The target is a carrier domain-containing protein from Xenorhabdus, possibly a single domain of it: MTDPELKNWLIDYLTPYFQRHDIPIGVHVSFDSLGLDSSSRVTLIAQLEKVLQKKLDPILGYEYPTIQSLTEYILQSEQTS

The starting binder is an antibody Fv: VH: QVQLQESGPGLVKPSETLSLTCTVSGFSDDPGPWHWVRQAPGKGLEWLGVIHDDDLAAYNTPFTSRLTISVDTSKNQFSLKLSSVTAADTAVYYCARKDIFQEMHWGQGTLVTVSS VL: EIVLTQSPDFQSVTPKEKVTITCRASQSVENLLHWYQQKPDQSPKLLIKHASYRMSGIPSRFSGSGSGTDFTLTINSLEAEDAATYYCQQTGSQPRTFGQGTKLEIK

Binder residues are prefixed H: (heavy) or L: (light) and numbered sequentially along each chain, while unprefixed residues belong to the target. Every structure and outcome here is computed, and none is measured.

The site is mostly helical. Along the stretch from Pro4 to Gln19, Glu5 forms a salt bridge with L:Lys49, Asp12 pairs with L:Arg96, and Pro16 and Tyr17 support H:Leu56. Heavy-chain loops also reach Gln47 and Val51. Each mutant is built on, and compared with, the best design so far, called the reference.

## Mutant 1: three loops

The predicted outcome of H:p.Asp29Ile + H:p.His52Asn + L:p.Gln94Gly for target engagement is a large improvement. In CDR-H2, H:Asn52 keeps histidine's hydrogen bond to the Tyr13 backbone but leaves Pro16. In CDR-L3, L:Gly94 gives up a hydrogen bond to Thr15. H:Ile29 has no lasting contact, while neighbouring H:Asp30 gains a salt bridge to Lys50.

Smaller residues at H:52 and L:94 may let the loops settle better, though no mutation is tested alone. This becomes the reference.

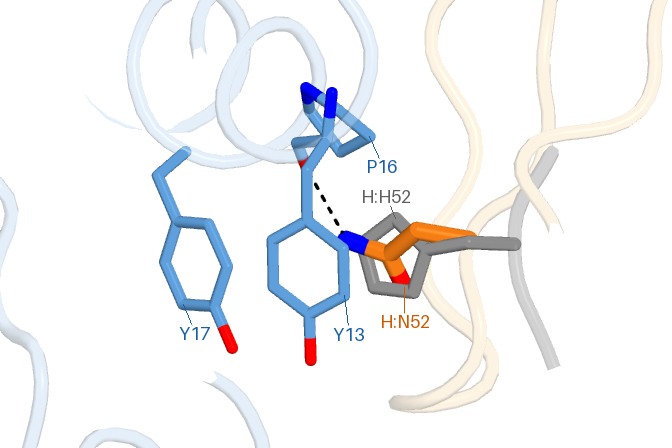
H:p.His52Asn beside Tyr13, Pro16 and Tyr17, with the old side chain gray, the new one orange and target residues blue. In every panel, a dashed line is a polar contact in that particular model; the text follows the consensus of the predictions, so the two can differ.

## Mutant 2: histidine, arginine, tyrosine

With H:p.Asp54His + H:p.Gln102Arg + L:p.Leu32Tyr, binding is expected to be badly compromised. H:His54 rests against Thr43, losing aspartate's hydrogen bonds to Tyr17 and Ser40. In CDR-H3, H:Arg102 abandons glutamine's hold on Glu5 and Asn8. L:Tyr32 trades Pro4 for Asn8 and Ile11. The lost polar contacts may outweigh the new packing.

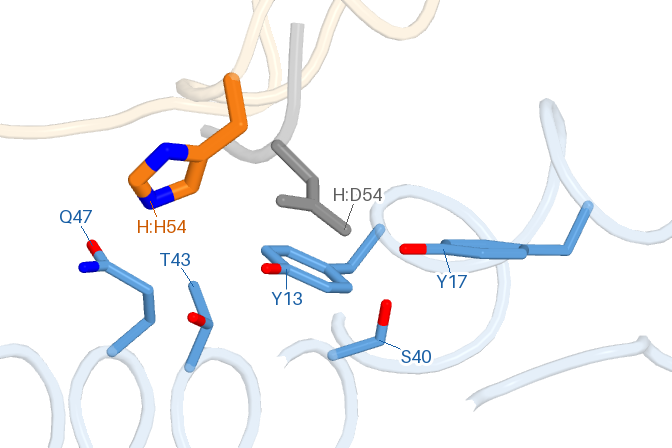
H:p.Asp54His near Tyr17, Ser40 and Thr43.

## Mutant 3: neighbouring glutamines

Carrying H:p.Pro31Thr + H:p.Ala58Gln + H:p.Tyr59Gln, the binder is predicted to attach far less firmly. In the reference, H:Ala58 fits against Thr15, Pro16 and Gln19, and the H:Tyr59 backbone hydrogen-bonds to Gln19. Glutamine may be too large for alanine's place, but the mutant cannot be positioned reliably, so its contacts are unknown.

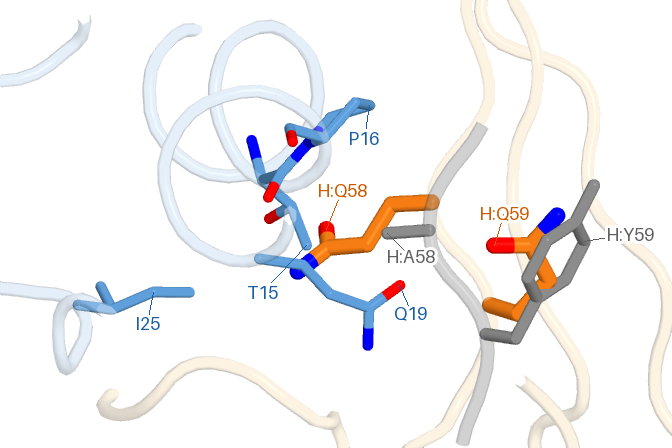
H:p.Ala58Gln + H:p.Tyr59Gln overlaid on the reference pose, near Thr15, Pro16 and Gln19.

## Mutant 4: a valine and two prolines

H:p.Asp54Val + H:p.Leu56Pro + L:p.Gly94Pro pushes predicted binding sharply downward. No dependable arrangement of the complex emerges. Valine cannot reproduce the H:Asp54 hydrogen bonds, and proline restricts the backbone, which could distort CDR-L3 or the loop covering Pro16 and Tyr17.

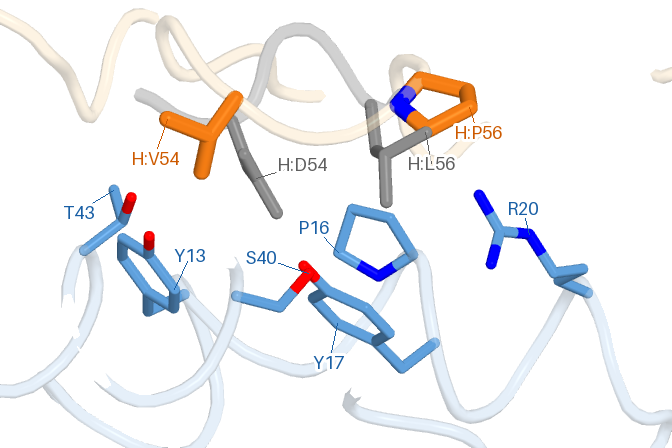
H:p.Asp54Val + H:p.Leu56Pro overlaid on the reference pose, near Pro16, Tyr17 and Ser40.

## Mutant 5: small nonpolar swaps

The computed outcome of H:p.Pro33Ala + H:p.Ala58Val is a large loss of engagement. The first mutation removes a ring lying against Trp9, Asp12 and Tyr13, and the second adds branching beside Thr15, Pro16 and Gln19. Either could spoil a close fit, but the mutant's placement is too uncertain to tell.

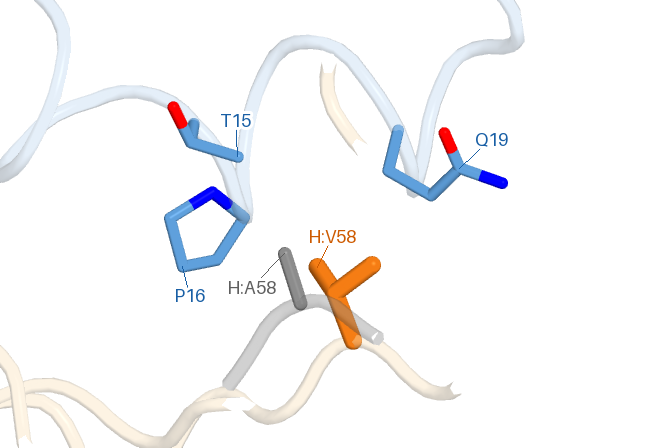
H:p.Ala58Val beside Thr15, Pro16 and Gln19.

## Mutant 6: within CDR-H3

If H:p.Ile100Val + H:p.Phe101Arg were made, binding would be expected to improve. The contacts do not explain why. H:Val100 makes less contact with Val51, and H:Arg101 only grazes Glu5, as phenylalanine does. H:Gln102 gains Met1 but loses its bond to the Glu5 backbone. A positive charge near acidic Glu5 might help. Both mutations enter the reference.

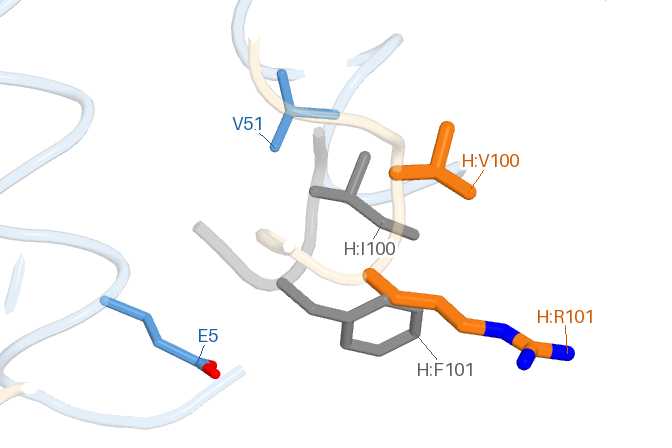
H:p.Ile100Val + H:p.Phe101Arg with Glu5 and Val51.

## Mutant 7: the CDR-H1 prolines

Carrying H:p.Pro31Val + H:p.Pro33Phe, the binder is predicted to hold less firmly. H:Val31 loses proline's contacts with Gln47, Lys50 and Val51. H:Phe33 retains Trp9, Asp12 and Tyr13, but hydrogen bonds from H:Gly32 to Trp9 and H:His35 to Asp12 disappear. The loop may be displaced, at a cost that gains such as an H:Arg101 salt bridge to Glu5 do not repay.

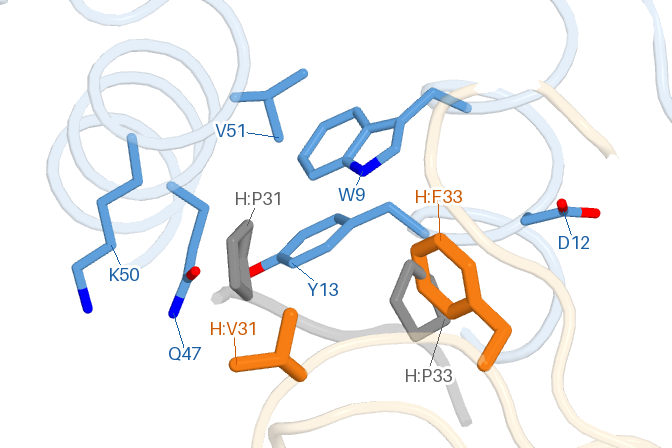
H:p.Pro31Val + H:p.Pro33Phe among Trp9, Asp12, Tyr13, Gln47 and Lys50.

## Mutant 8: charges in CDR-H2

Basically, H:p.Asn52Asp + H:p.Asp54Lys + H:p.Leu56Gln drives modelled binding far downward. The mutations put a charge at the Tyr13 contact, reverse the charge facing Tyr17 and Ser40, and make the cover over Pro16 polar. Each is a plausible mismatch, although there is no trustworthy complex to inspect.

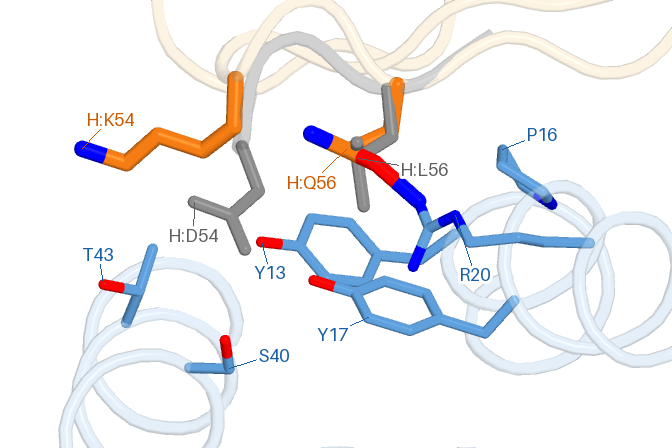
H:p.Asp54Lys + H:p.Leu56Gln near Pro16, Tyr17 and Ser40.

## Mutant 9: isoleucines and an arginine

The predicted result of H:p.Pro31Ile + H:p.His35Arg + H:p.Arg101Ile is a large loss of engagement. H:Arg35 turns a hydrogen bond with Asp12 into a salt bridge, and H:Ile101 leans on Glu5. However, H:Ile31 retains only Lys50, H:Pro33 leaves Tyr13, and H:Asp54 loses Ser40. Fitting arginine beneath CDR-H1, or removing it near Glu5, may cost more than the bridge provides.

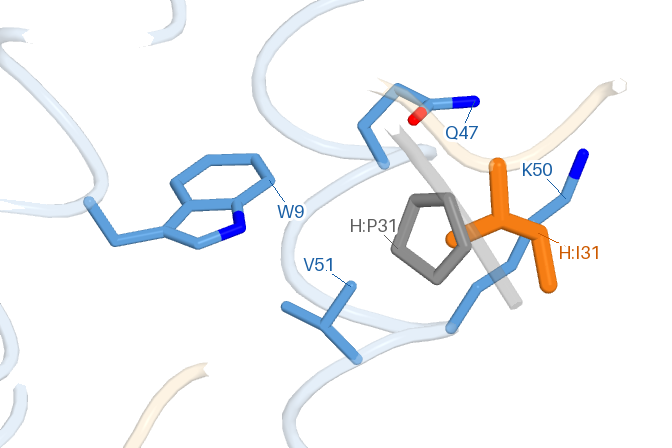
H:p.Pro31Ile with Trp9, Gln47, Lys50 and Val51.

## Mutant 10: one aspartate out, another in

With H:p.Asp54Val + L:p.Asn31Asp, binding is expected to suffer greatly. H:Val54 cannot hydrogen-bond to Tyr17 or Ser40 through its side chain and only skims Thr43. L:Asp31 stays marginal to Pro4, like asparagine. The lost CDR-H2 bonds are the more visible explanation, though the added light-chain charge could contribute.

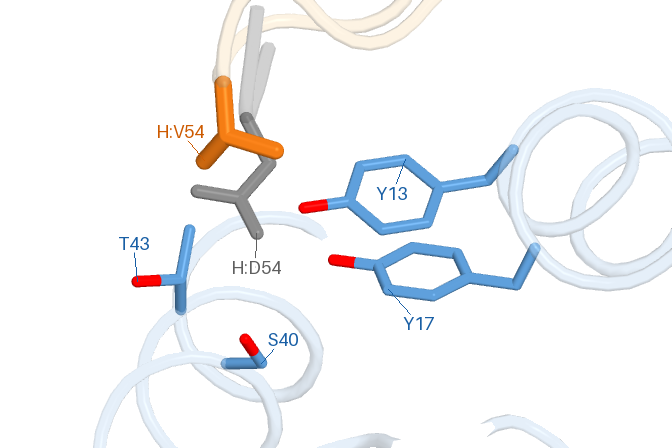
H:p.Asp54Val beside Tyr17, Ser40 and Thr43.

## Mutant 11: around Asn8 and Tyr13

Carrying H:p.Asn52Val + L:p.His50Gln + L:p.Thr91Arg, the binder is modelled as attaching much less firmly. All the replaced residues make hydrogen bonds in the reference: H:Asn52 to the Tyr13 backbone, and L:His50 and L:Thr91 to Asn8. Such bonds need suitable groups at precise distances, which the replacements may lack. The new complex is too uncertain to confirm this.

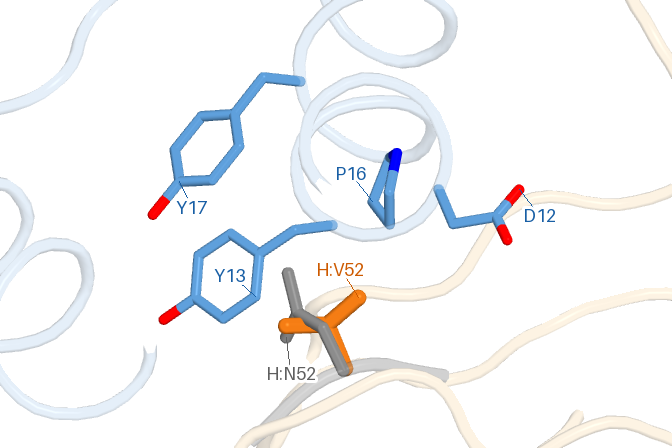
H:p.Asn52Val near Asp12, Tyr13 and Pro16.

## Mutant 12: valine, arginine, tyrosine

The computed effect of H:p.Pro31Val + H:p.Lys98Arg + L:p.Leu32Tyr is to push binding upward. H:Arg98 preserves lysine's salt bridge to Asp12, and L:Tyr32 covers Asn8 as well as Pro4. H:Val31 keeps only Lys50, but the flanking backbone now hydrogen-bonds to Gln47, and H:Asp53 bonds to Tyr13. Meanwhile, H:Gly32 loses its bond to Trp9, H:His35 to Asp12, and H:Asp54 to Ser40.

The valine and tyrosine each appear in earlier losing mutants, so the credit belongs to the combination, which becomes the reference.

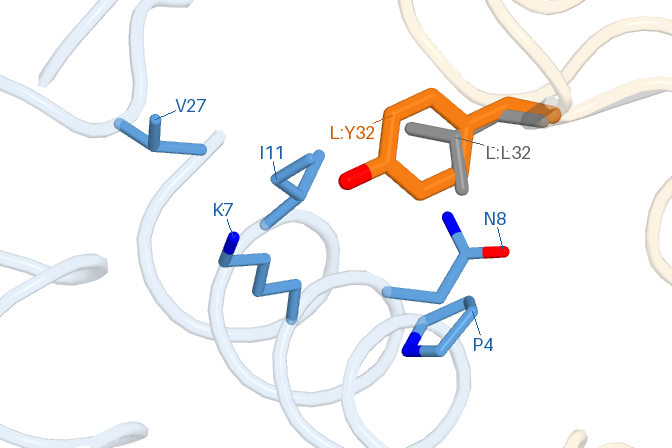
L:p.Leu32Tyr with Pro4, Lys7, Asn8 and Ile11.

## Mutant 13: histidine, isoleucine, proline

The outcome predicted for H:p.Leu56His + H:p.Val100Ile + L:p.Gly94Pro is a large loss of engagement. The contacts offer little explanation: H:His56 adds hydrogen bonds to Tyr17 and Arg20, H:Ile100 keeps valine's partners, and L:Pro94 settles against Ile11, Thr15 and Ile25. Elsewhere, L:Arg96 loses its Thr15 bond and H:Asp53 its Tyr13 packing, perhaps reflecting strained loops.

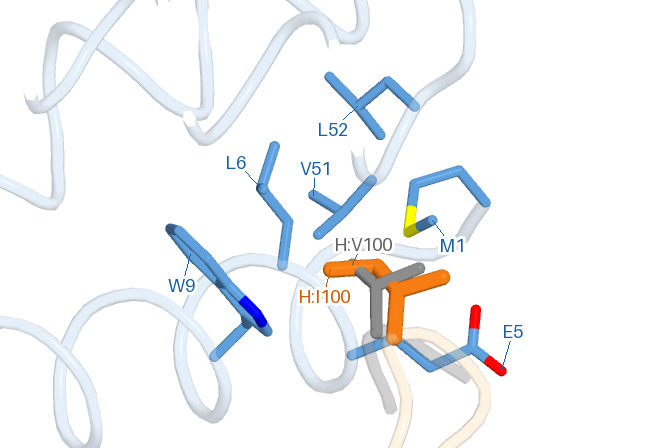
H:p.Val100Ile among Met1, Trp9 and Val51.

## Mutant 14: the light chain alone

If L:p.His50Tyr + L:p.Thr91Ser + L:p.Gly94Val were made, predicted binding would be severely compromised. In CDR-L2, L:Tyr50 hydrogen-bonds to the Pro4 backbone instead of Asn8. L:Ser91 keeps the side-chain bond to Asn8 but loses the backbone one, while L:Val94 presses against Thr15 and Ile25. A thinner network around Asn8, or the loss of glycine's flexibility, could be responsible.

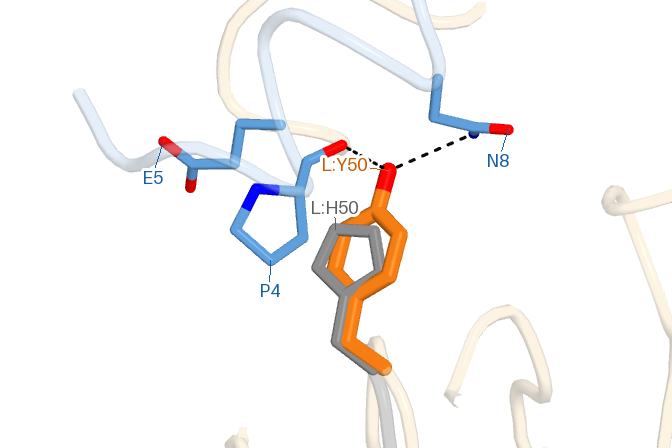
L:p.His50Tyr beside Pro4, Glu5 and Asn8.

## Mutant 15: larger nonpolar side chains

Carrying H:p.Leu56Phe + L:p.Asn31Met, the binder is expected to attach about as firmly. Phenylalanine covers Pro16, Tyr17 and Arg20 just as leucine does, suggesting that this patch accepts either hydrophobic shape. L:Met31 makes fuller contact with Pro4 without evident benefit. Neither mutation is kept.

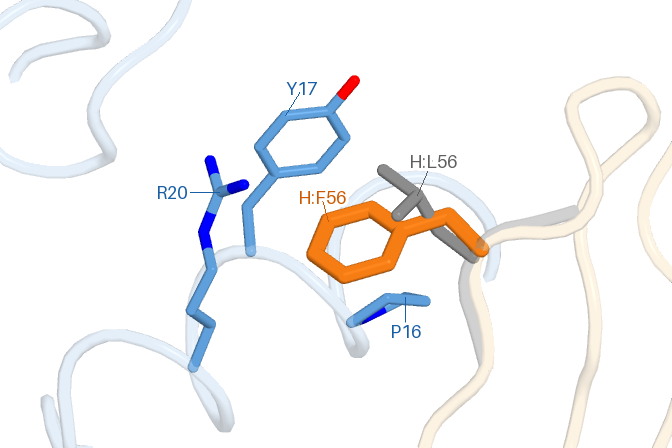
H:p.Leu56Phe with Pro16, Tyr17 and Arg20.

## Mutant 16: tyrosines and an arginine

H:p.Val50Tyr + L:p.Asn31Tyr + L:p.Ser93Arg sends computed binding steeply downward. Where valine simply touches Thr15, H:Tyr50 hydrogen-bonds to it and to the Asp12 backbone. L:Tyr31 bonds to Asp3, and L:Arg93 stays peripheral. Yet H:Pro33 loses Trp9 and Asp12, and H:Gly32 loses Gln47, so the bulky H:Tyr50 may be levering CDR-H1 away.

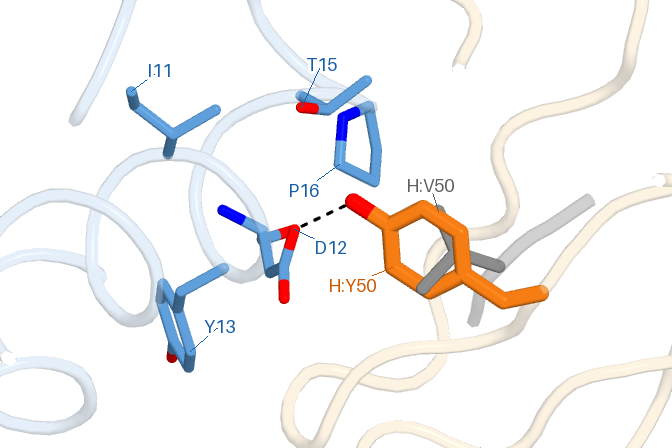
H:p.Val50Tyr near Asp12, Tyr13 and Thr15.

## Mutant 17: the partners of Asp12

The modelled outcome of H:p.Arg98Ser + L:p.Asn31Asp + L:p.Arg96Trp is a large loss of engagement. H:Ser98 makes no consistent contact, and L:Trp96 only brushes Asp12 and lacks arginine's Thr15 bond. L:Asp31 remains on the fringe of Pro4. Leaving Asp12 without its salt bridges is the likeliest cause, and the reference stands.

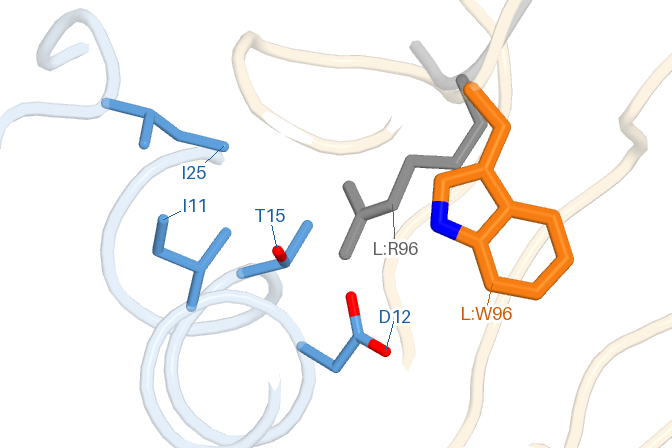
L:p.Arg96Trp beside Ile11, Asp12 and Thr15.

## What the predictions favor

The best design is mutant 12, which also carries the mutations of mutants 1 and 6 and is predicted to bind far better than the start: VH: QVQLQESGPGLVKPSETLSLTCTVSGFSIDVGPWHWVRQAPGKGLEWLGVINDDDLAAYNTPFTSRLTISVDTSKNQFSLKLSSVTAADTAVYYCARRDVRQEMHWGQGTLVTVSS VL: EIVLTQSPDFQSVTPKEKVTITCRASQSVENYLHWYQQKPDQSPKLLIKHASYRMSGIPSRFSGSGSGTDFTLTINSLEAEDAATYYCQQTGSGPRTFGQGTKLEIK

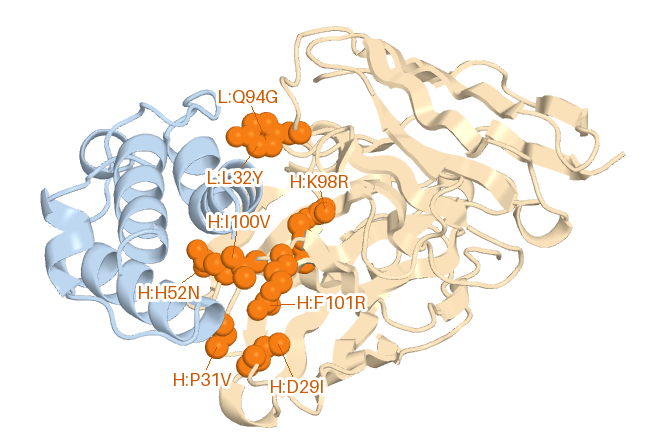
The final complex, with the target pale blue, the binder pale orange and side chains that differ from the start as orange spheres.

This interface is predicted with confidence, although every mutant combines mutations, so preferences at single positions are inferences. The predictions favor positive partners for the target's acids: H:Arg98 and L:Arg96 at Asp12, and L:Lys49 at Glu5. They also favor compact hydrogen-bonding side chains, with L:His50 and L:Thr91 at Asn8, H:Asn52 at the Tyr13 backbone, and H:Asp53 at Tyr13 and Gln47. The binder's backbone adds bonds to Gln19 and Gln47.

Around these, the favored packing uses leucine or phenylalanine at H:56 over Pro16 and Tyr17, H:Pro33 and H:Val100 against Trp9, and L:Tyr32 over Pro4 and Asn8. Small residues appear to suit H:Val50, H:Ala58 and L:Gly94, all near Thr15.

The predictions argue against crowding Thr15, stripping partners from Asp12 or Asn8, and replacing H:Asp54, where every substitution accompanies a large loss. They give little reason to chase extra hydrogen bonds or salt bridges when the new side chain disturbs contacts already in place.